# Substitutions in a minibinder against a LysM domain-containing protein

A tyrosine marks the binding site on this LysM domain-containing protein from leotiomyceta. It lies near one end of a long β-strand, beside the nonpolar side chains of a neighbouring helix. The binder is a 63-residue miniprotein.

Target sequence: MGSLPAQASLLGDSQTTYKIAGTLIATYTIQSGDTFSAVADRLGLDLNALLAANPGVKPEELEVGQVINLPTKSTGLVFNLNDVARVLGVSVDALQSANPGISNNLTIGESIKVPTAPGGGQPGGGDLPGGTGGSHGGGGYVDYSGPASNFPDPSEWAGYSTLWSQNVRLMKFNDSDSEIALIKKSIEQVARESGVDVRVILCIIMQESGGNVRVPTTNNGVRNPGIMQSHNGAEFNPGDPAGSILQMVRDGTEGTRDGDGLKQNFQHQGNWYAAFREYNSGSVNQADMNDPQGATPNYVRDAANRLMGHVWDGM

Starting binder sequence: MSDDPVPITVTVELILIPEDDPDATEENPENVKRLTRTTEIEALGATVQEIIEASSSAEFEFL

Modelled complex:
């Protein structure tokens, strides 16, 4: 058994160090009657600094609705260790163990050691489609409308670990801890095998059922059972929770013999918002994602808000 | 000199740069990890610096 010294050395050296950086950008939208001088006076800014922040903008050509930069400093930004852990896809405990004495409040220029977990799954989904990164989280409901181009780009969606943490709290009203663990495992497995963004799978599960494994089957000419309300797919089987939860996620994501899933909808539409409309209603008005096409008017708007990590009453 | 509230949009981005990857720079987004938060703030007589300091000293909340 020659595993002790060599394997311990390999395990002890499996770390990546990240430098913490960040930016802060503040912008102002030009209102009727604004000039650079008036804006500077109103906001307590030095006019020359305001002009220097907007070097390509001619002051005499300001238009209502034009967005201008405000002079800012990024020095002094502080980031919570929990946010850093979520972006990295690791636990706070793992970061604290790798960085003894680390503060919960991190500043630009600090370095943080991140252990690579040998043989364990990575929290936050480092090898999953859509499992890394995330540009935006939190905030209230936004009334997105119109064509898909009016909706946030997927680069602006919240990170998977953020979305999971938000939605696990909601799942607990309907599901046991063991069922929630099976949902997480199934989402991640189906994301790997299908290539569908893991955040999409999670948020559509929440949209369709709130993660309730026992959600009632709907039937308005076509049977829509299970956690994703798929086209004539599987229902929850209390005699085989793991197998039936996995199948319910597969049915909605990858489709059934009788109907399309999210994967096919995305292949057809080329963007997720039109894909969500197609998933809900079977057809798409490209001019307005909220046109229900005989189904649910708010479906696409609600899904976009879920993906952005927004929180609202009755979500 | 209006006293009306003025909405200012503040975007804060956390960037994590792997130190062992020479291609990972702030200008090369595929090689770094990012988190962005955008907040709308109403300014009423406060300076932009005071608003930015209030925003940047607050913890990010995802839940």

Every structure and binding outcome described here is computed rather than measured.

In the starting model, the binder's first strand pairs with the target backbone from Thr17 to Thr27. Binder Leu16, Pro18, Glu19 and Lys33 surround the tyrosine, target Tyr18. The binder's helix rests against target Leu43, Leu45 and Leu70, and its C-terminal loop reaches target Phe79, Asn80 and Asp83. Each mutant is made from, and compared with, the best design so far, called the baseline.

## p.Pro7Lys and p.Phe60Tyr

Together, p.Pro7Lys and p.Phe60Tyr improve predicted binding. Binder position 7, in the first strand, only grazes target Tyr28 as either residue. In the C-terminal loop, Phe60 lies against target Phe79 and Asp83, whereas Tyr60 has no persistent partner. Binder Val6 gains contact with target Leu43.

Replacing proline restores a backbone NH and may regularize the strand, but neither substitution is tested alone. Both are carried forward.

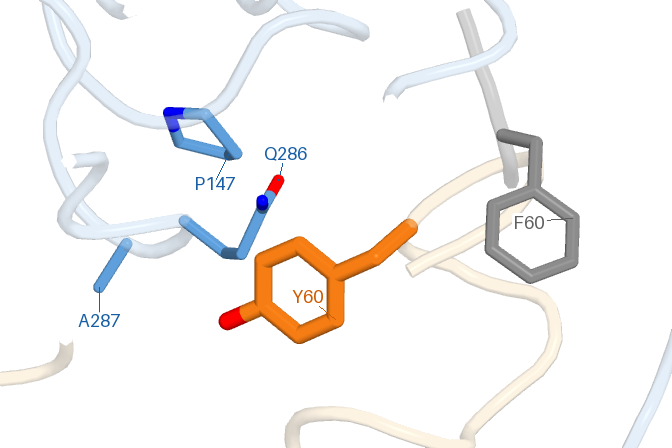
Binder p.Phe60Tyr near target Pro147, Gln286 and Ala287, with the old binder overlaid on the new pose, the old side chain gray, the new one orange and target residues blue. These views use one predicted model apiece and draw its polar contacts as dashes; only those that persist from model to model count as bonds in the text.

## p.Arg37Lys

With p.Arg37Lys, predicted affinity is retained from the baseline. Position 37, in the binder's second strand, keeps its positive charge, and neither side chain engages the target consistently. The baseline keeps Arg37.

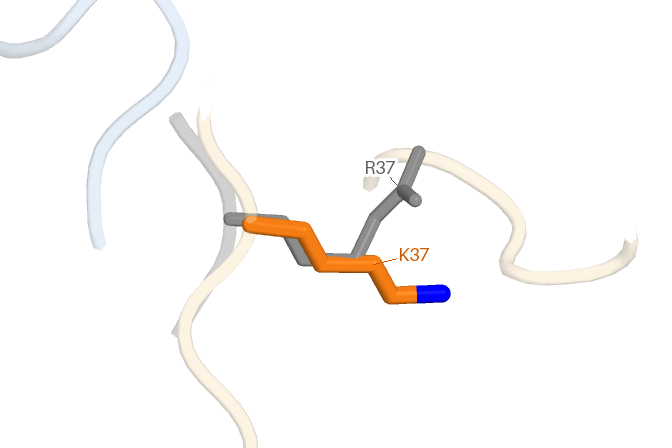
Binder p.Arg37Lys, with the old binder overlaid on the new pose and no target residue near enough to draw.

## p.Asp4Glu and p.Ile41Val

After p.Asp4Glu and p.Ile41Val, the binder's modelled hold is neither tighter nor looser. One substitution lengthens an acidic side chain in the N-terminal loop, and the other shortens a nonpolar one in the second strand. Neither position makes lasting target contact before or after, which probably accounts for the result. Neither change is kept.

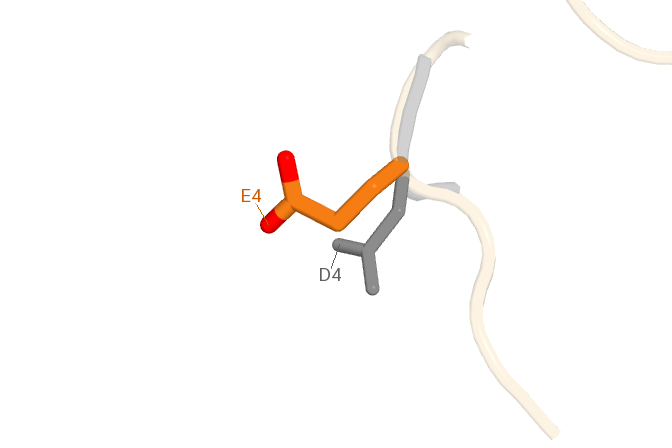
Binder p.Asp4Glu, with the old binder superposed on the new pose and no target residue within drawing range.

## p.Leu16Val and p.Thr39Phe

No effect on affinity is expected from p.Leu16Val with p.Thr39Phe. Leu16, in the binder's first strand, occupies a hydrophobic patch formed by target Tyr18, Ile20, Val84, Val87 and Leu88. The shorter valine still meets Tyr18, Val87 and Leu88 but no longer reaches Ile20 or Val84. The pose shifts, and binder Lys33 loses target Tyr18 and Leu88. Position 39, in the second strand, stays off the interface.

The patch appears to accept a smaller nonpolar residue, at least in this pairing, although the contacts do not show why the losses are tolerated. The baseline is unchanged.

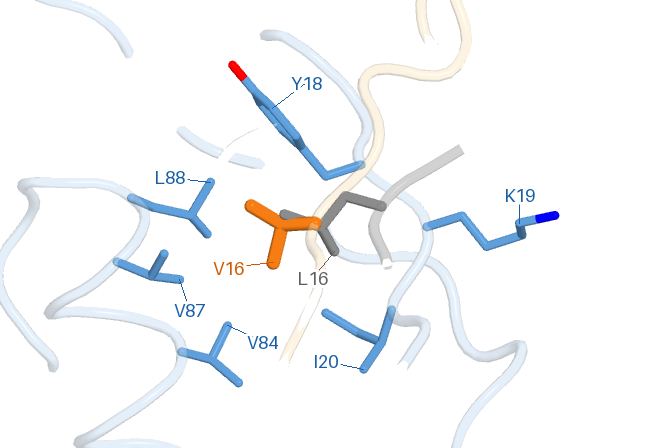
Binder p.Leu16Val among target Tyr18, Lys19, Ile20, Val84, Val87 and Leu88.

## p.Arg37Tyr and p.Ala58Val

The mutant carrying p.Arg37Tyr and p.Ala58Val is predicted to keep the affinity of the baseline. Tyrosine at binder position 37, like arginine, finds no regular partner. In the C-terminal loop, Ala58 touches target Asn105 and Val58 does not, suggesting that this contact contributes little. Neither substitution is adopted.

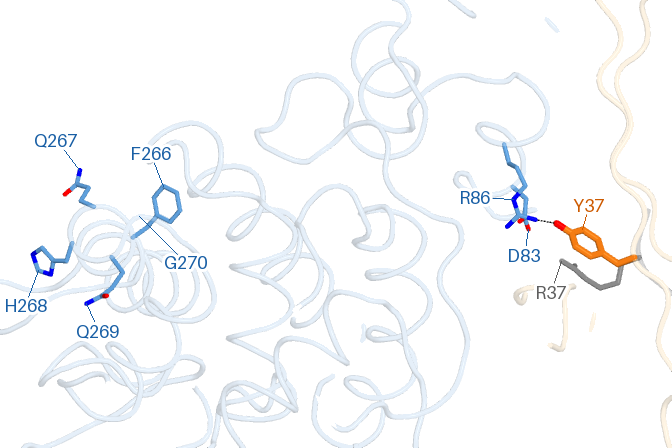
Binder p.Arg37Tyr, shown with target Asp83, Arg86 and Phe266 to Gly270.

## p.Ser56Phe

The substitution p.Ser56Phe has no appreciable effect on predicted binding. Ser56, in the binder's helix, rests against target Leu77. Phenylalanine only brushes target Leu24, Leu77 and Val78, so the ring suits these nonpolar neighbours chemically but probably buries too little surface to help. Ser56 remains.

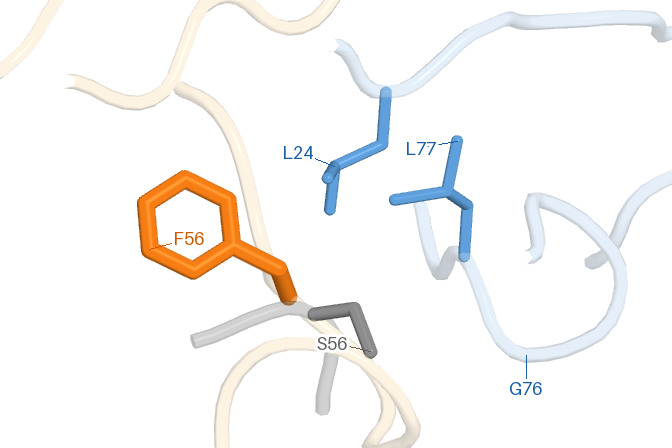
Binder p.Ser56Phe beside target Leu24, Gly76 and Leu77.

## p.Glu13Asp and p.Arg37Asn

With p.Glu13Asp and p.Arg37Asn, computed affinity stays near that of the baseline. Binder position 13, in the first strand, keeps its backbone hydrogen bond with target Thr23, and aspartate adds a side-chain bond to the same residue as the pose shifts. Asn37, like Arg37, has no stable target contact. A new hydrogen bond may gain little when it replaces bonds to water. The pair is not carried forward.

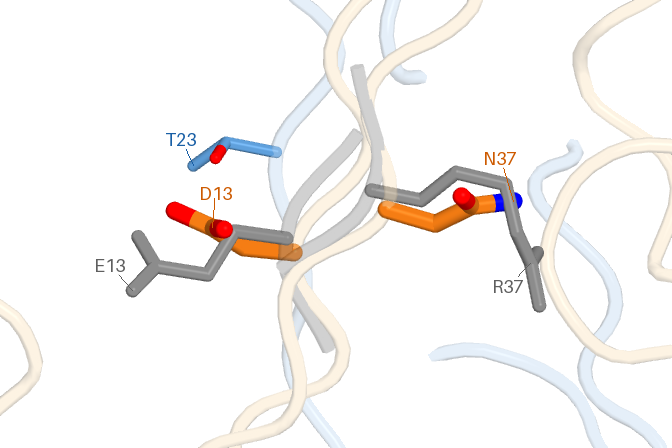
Binder p.Glu13Asp and p.Arg37Asn with target Thr23, the old binder overlaid on the new pose.

## p.Pro5Ala and p.Ser56Phe

Combining p.Pro5Ala with p.Ser56Phe leaves the modelled hold about as tight as before. Binder position 5, at the start of the first strand, does not engage the target as either residue. Phe56 here settles against target Leu24 and Leu77, where serine meets only Leu77, yet the fuller contact brings no evident advantage. The baseline stands.

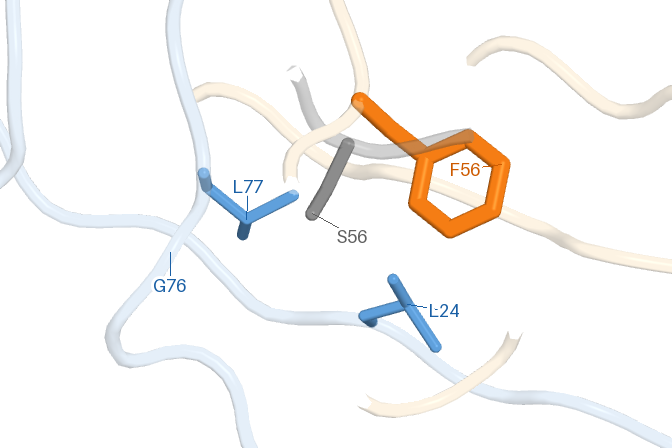
Binder p.Ser56Phe, drawn with target Leu24, Gly76 and Leu77.

## p.Thr9Ser and p.Asp20Glu

The expected effect of p.Thr9Ser and p.Asp20Glu on affinity is negligible. Binder position 9 pairs with target Thr27 through its backbone, which serine does as well as threonine. In the loop after the first strand, Asp20 skims target Thr16 and Thr17, while the longer Glu20 hydrogen bonds to the Thr17 backbone. The cost of ordering a flexible side chain may offset that bond. Neither substitution is retained.

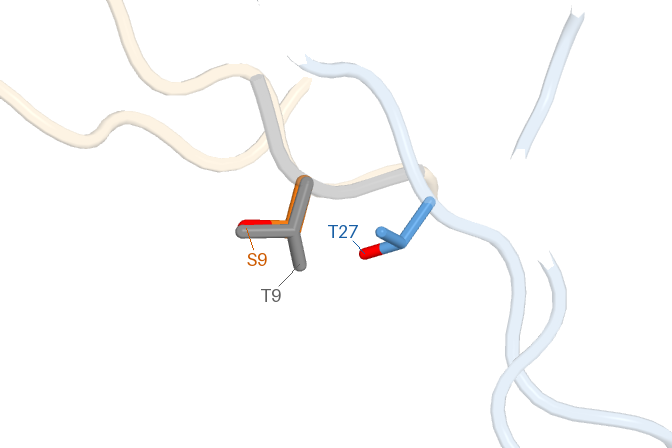
Binder p.Thr9Ser opposite target Thr27, with the old binder superposed on the new pose.

## p.Leu35Glu and p.Tyr60Phe

The mutant with p.Leu35Glu and p.Tyr60Phe is predicted to match the baseline in affinity. Glu35, in the binder's second strand, preserves leucine's contact with target Val87 and adds a salt bridge to target Arg86, while binder Lys33 loses Val87. Restoring Phe60 recovers contact with target Phe79, which Tyr60 lacks in this baseline. These changes may cancel, or each may be minor. Leu35 and Tyr60 stay.

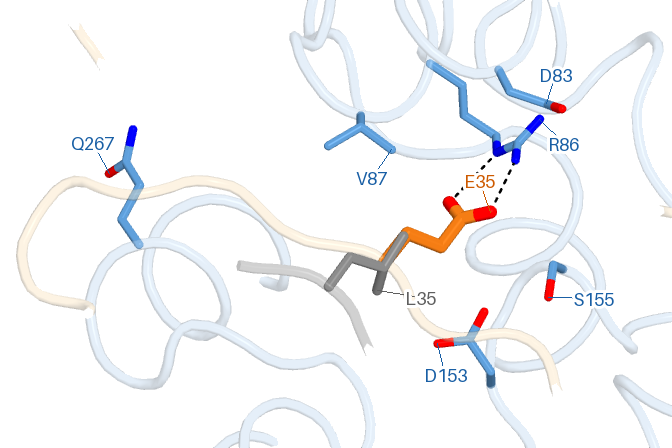
Binder p.Leu35Glu with target residues including Asp83, Arg86 and Val87.

## p.Val10Leu

The substitution p.Val10Leu improves predicted binding. Val10, in the binder's first strand, contacts target Leu24, and leucine reaches both Leu24 and Ala26. Binder Val12 gives up Leu24, but the C-terminal loop gains an attachment at target Val78: binder Ala58 and Tyr60 form backbone hydrogen bonds with it, and Glu59 lies against it.

The longer side chain plausibly covers this nonpolar surface better, and the loop pairing may supply part of the benefit. Leu10 enters the baseline.

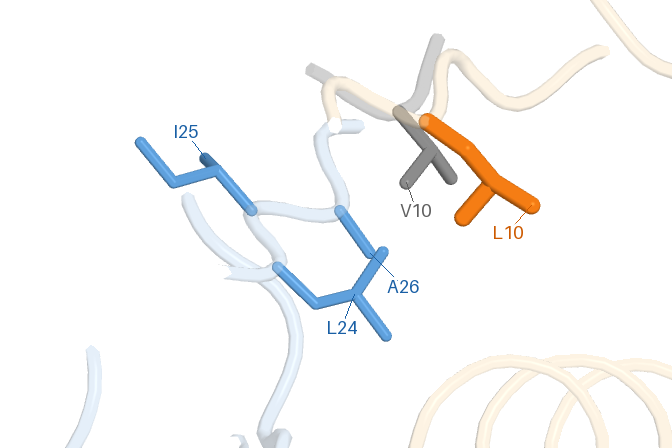
Binder p.Val10Leu against target Leu24, Ile25 and Ala26, with the old binder overlaid on the new pose.

## p.Ala46Phe and p.Ser56Gly

With p.Ala46Phe and p.Ser56Gly, predicted affinity is diminished versus the baseline. Both positions are in the binder's helix. Ala46 lightly touches target Arg42, and Phe46 has no persistent contact. Ser56 in this baseline makes backbone hydrogen bonds with target Gly76 and Leu77, whereas Gly56 merely grazes Val78.

Glycine may loosen the end of the helix and so disrupt those bonds, although a cost from Phe46 cannot be excluded. Both substitutions are dropped.

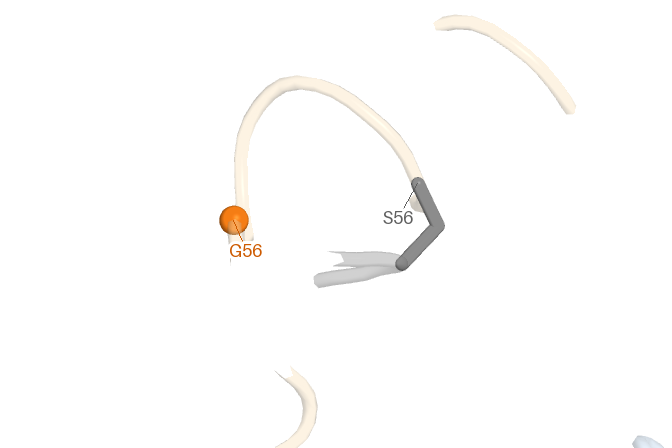
Binder p.Ser56Gly, with the old binder overlaid on the new pose and no target residue close enough to show.

## p.Leu16Arg

After p.Leu16Arg, the binder's predicted hold is far looser. Leu16 sits among target Tyr18, Ile20, Val84, Val87 and Leu88, but the arginine mutant cannot be placed reliably, so its contacts are unknown. A long, charged side chain is probably too costly to bury in this patch, consistent with the earlier tolerance of nonpolar valine. Leu16 is kept.

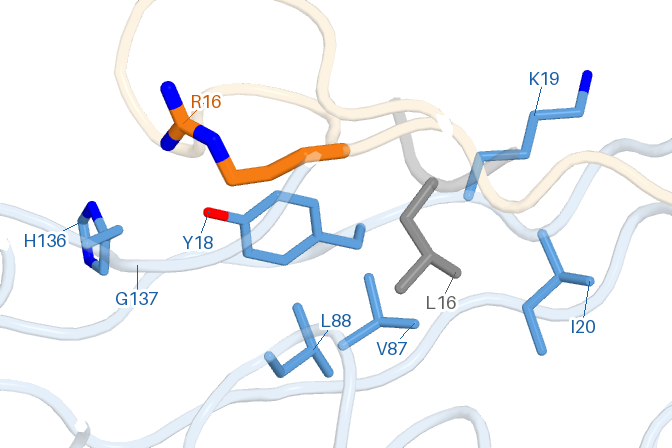
Binder p.Leu16Arg, with the mutant overlaid on the baseline pose near target residues including Tyr18, Ile20, Val87 and Leu88.

## p.Ala58Val

The computed effect of p.Ala58Val on affinity is detrimental. Binder Ala58 now pairs with the backbone of target Val78, and valine loses that bond. The pose shifts, separating binder Gln49 from target Leu45, binder Ile52 from target Ala26, and binder Tyr60 from target Leu77.

The same substitution is tolerated alongside p.Arg37Tyr on the earlier baseline, which lacks the Val78 pairing. A branched side chain may become harder to accommodate once the loop is seated there. Ala58 remains.

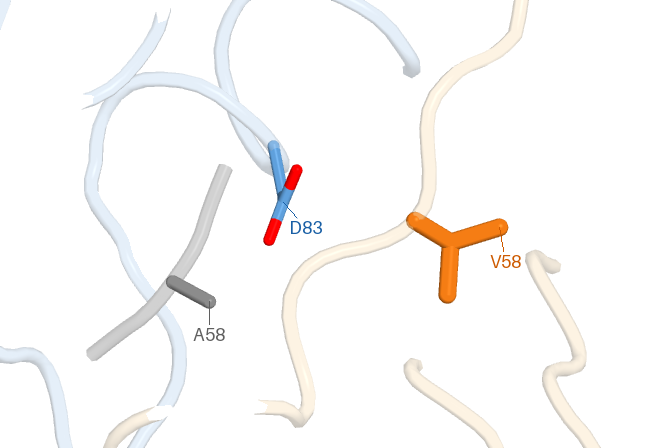
Binder p.Ala58Val with target Asp83, the old binder superposed on the new pose.

## p.Glu13Ser and p.Gly45Ala

The mutant carrying p.Glu13Ser and p.Gly45Ala is predicted to gain affinity. Binder Ser13 preserves the backbone bond with target Thr23. In the binder's helix, Gly45 only skims target Arg42, Leu43 and Gly44, whereas Ala45 rests on Arg42. Binder Ile17 also gains contact with target Ala21.

Alanine adds a methyl group and generally stabilizes helices relative to glycine, but its contribution cannot be separated from that of Ser13. Both are carried forward.

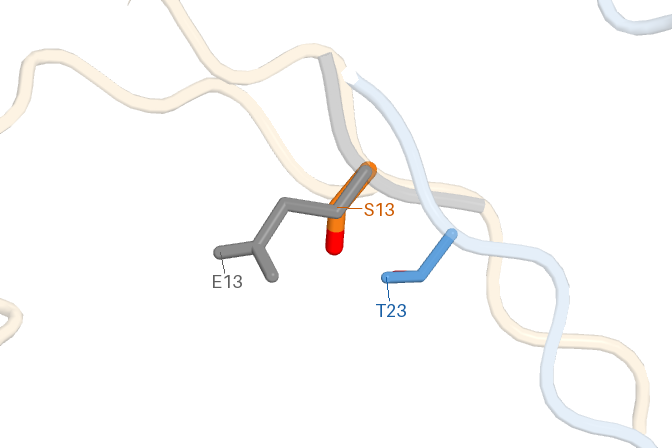
Binder p.Glu13Ser opposite target Thr23.

## The resulting design and the preferences of the site

The best design combines p.Pro7Lys, p.Val10Leu, p.Glu13Ser, p.Gly45Ala and p.Phe60Tyr. Its predicted binding is far better than that of the starting binder, and its interface is modelled with confidence.

Final binder sequence: MSDDPVKITLTVSLILIPEDDPDATEENPENVKRLTRTTEIEALAATVQEIIEASSSAEYEFL

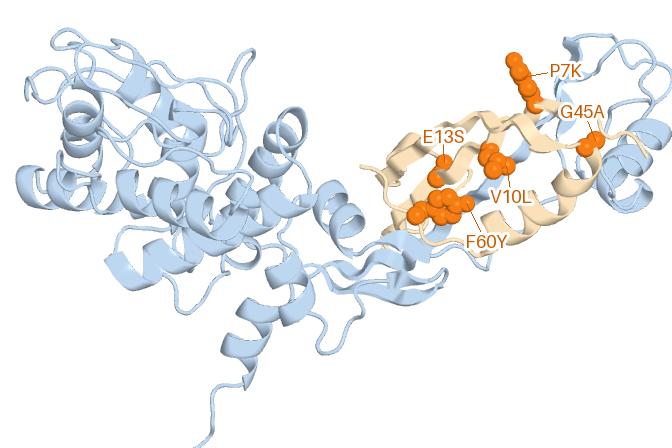
The whole final complex, with the target pale blue, the binder pale orange and side chains that differ from the start as orange spheres.

The predictions favor a binder strand that pairs with target Thr17 to Thr27 through the backbone of binder positions 9, 11, 13, 15, 17 and 19. Serine suffices at 9 and 13. The intervening positions present nonpolar side chains: Leu10 to target Leu24 and Ala26, Val12 to Leu77 and Phe79, Leu14 to Phe79 and Val84, and Leu16 to the Tyr18 patch. Leucine is preferred to valine at 10, while 16 appears to accept either.

Beyond the strand, the favored models place a small Ala45 against target Arg42 and use the backbone of Ser56, Ala58 and Tyr60 to pair with target Leu77, Val78 and Asn80. The predictions disfavor arginine at 16 most strongly, and also valine at 58 once the loop is paired, and Gly56 combined with Phe46. Added polar side-chain contacts at binder positions 13, 20 and 35 bring no evident gain in the combinations tried. Overall, the models favor well-fitted nonpolar side chains held in place by intact backbone pairing.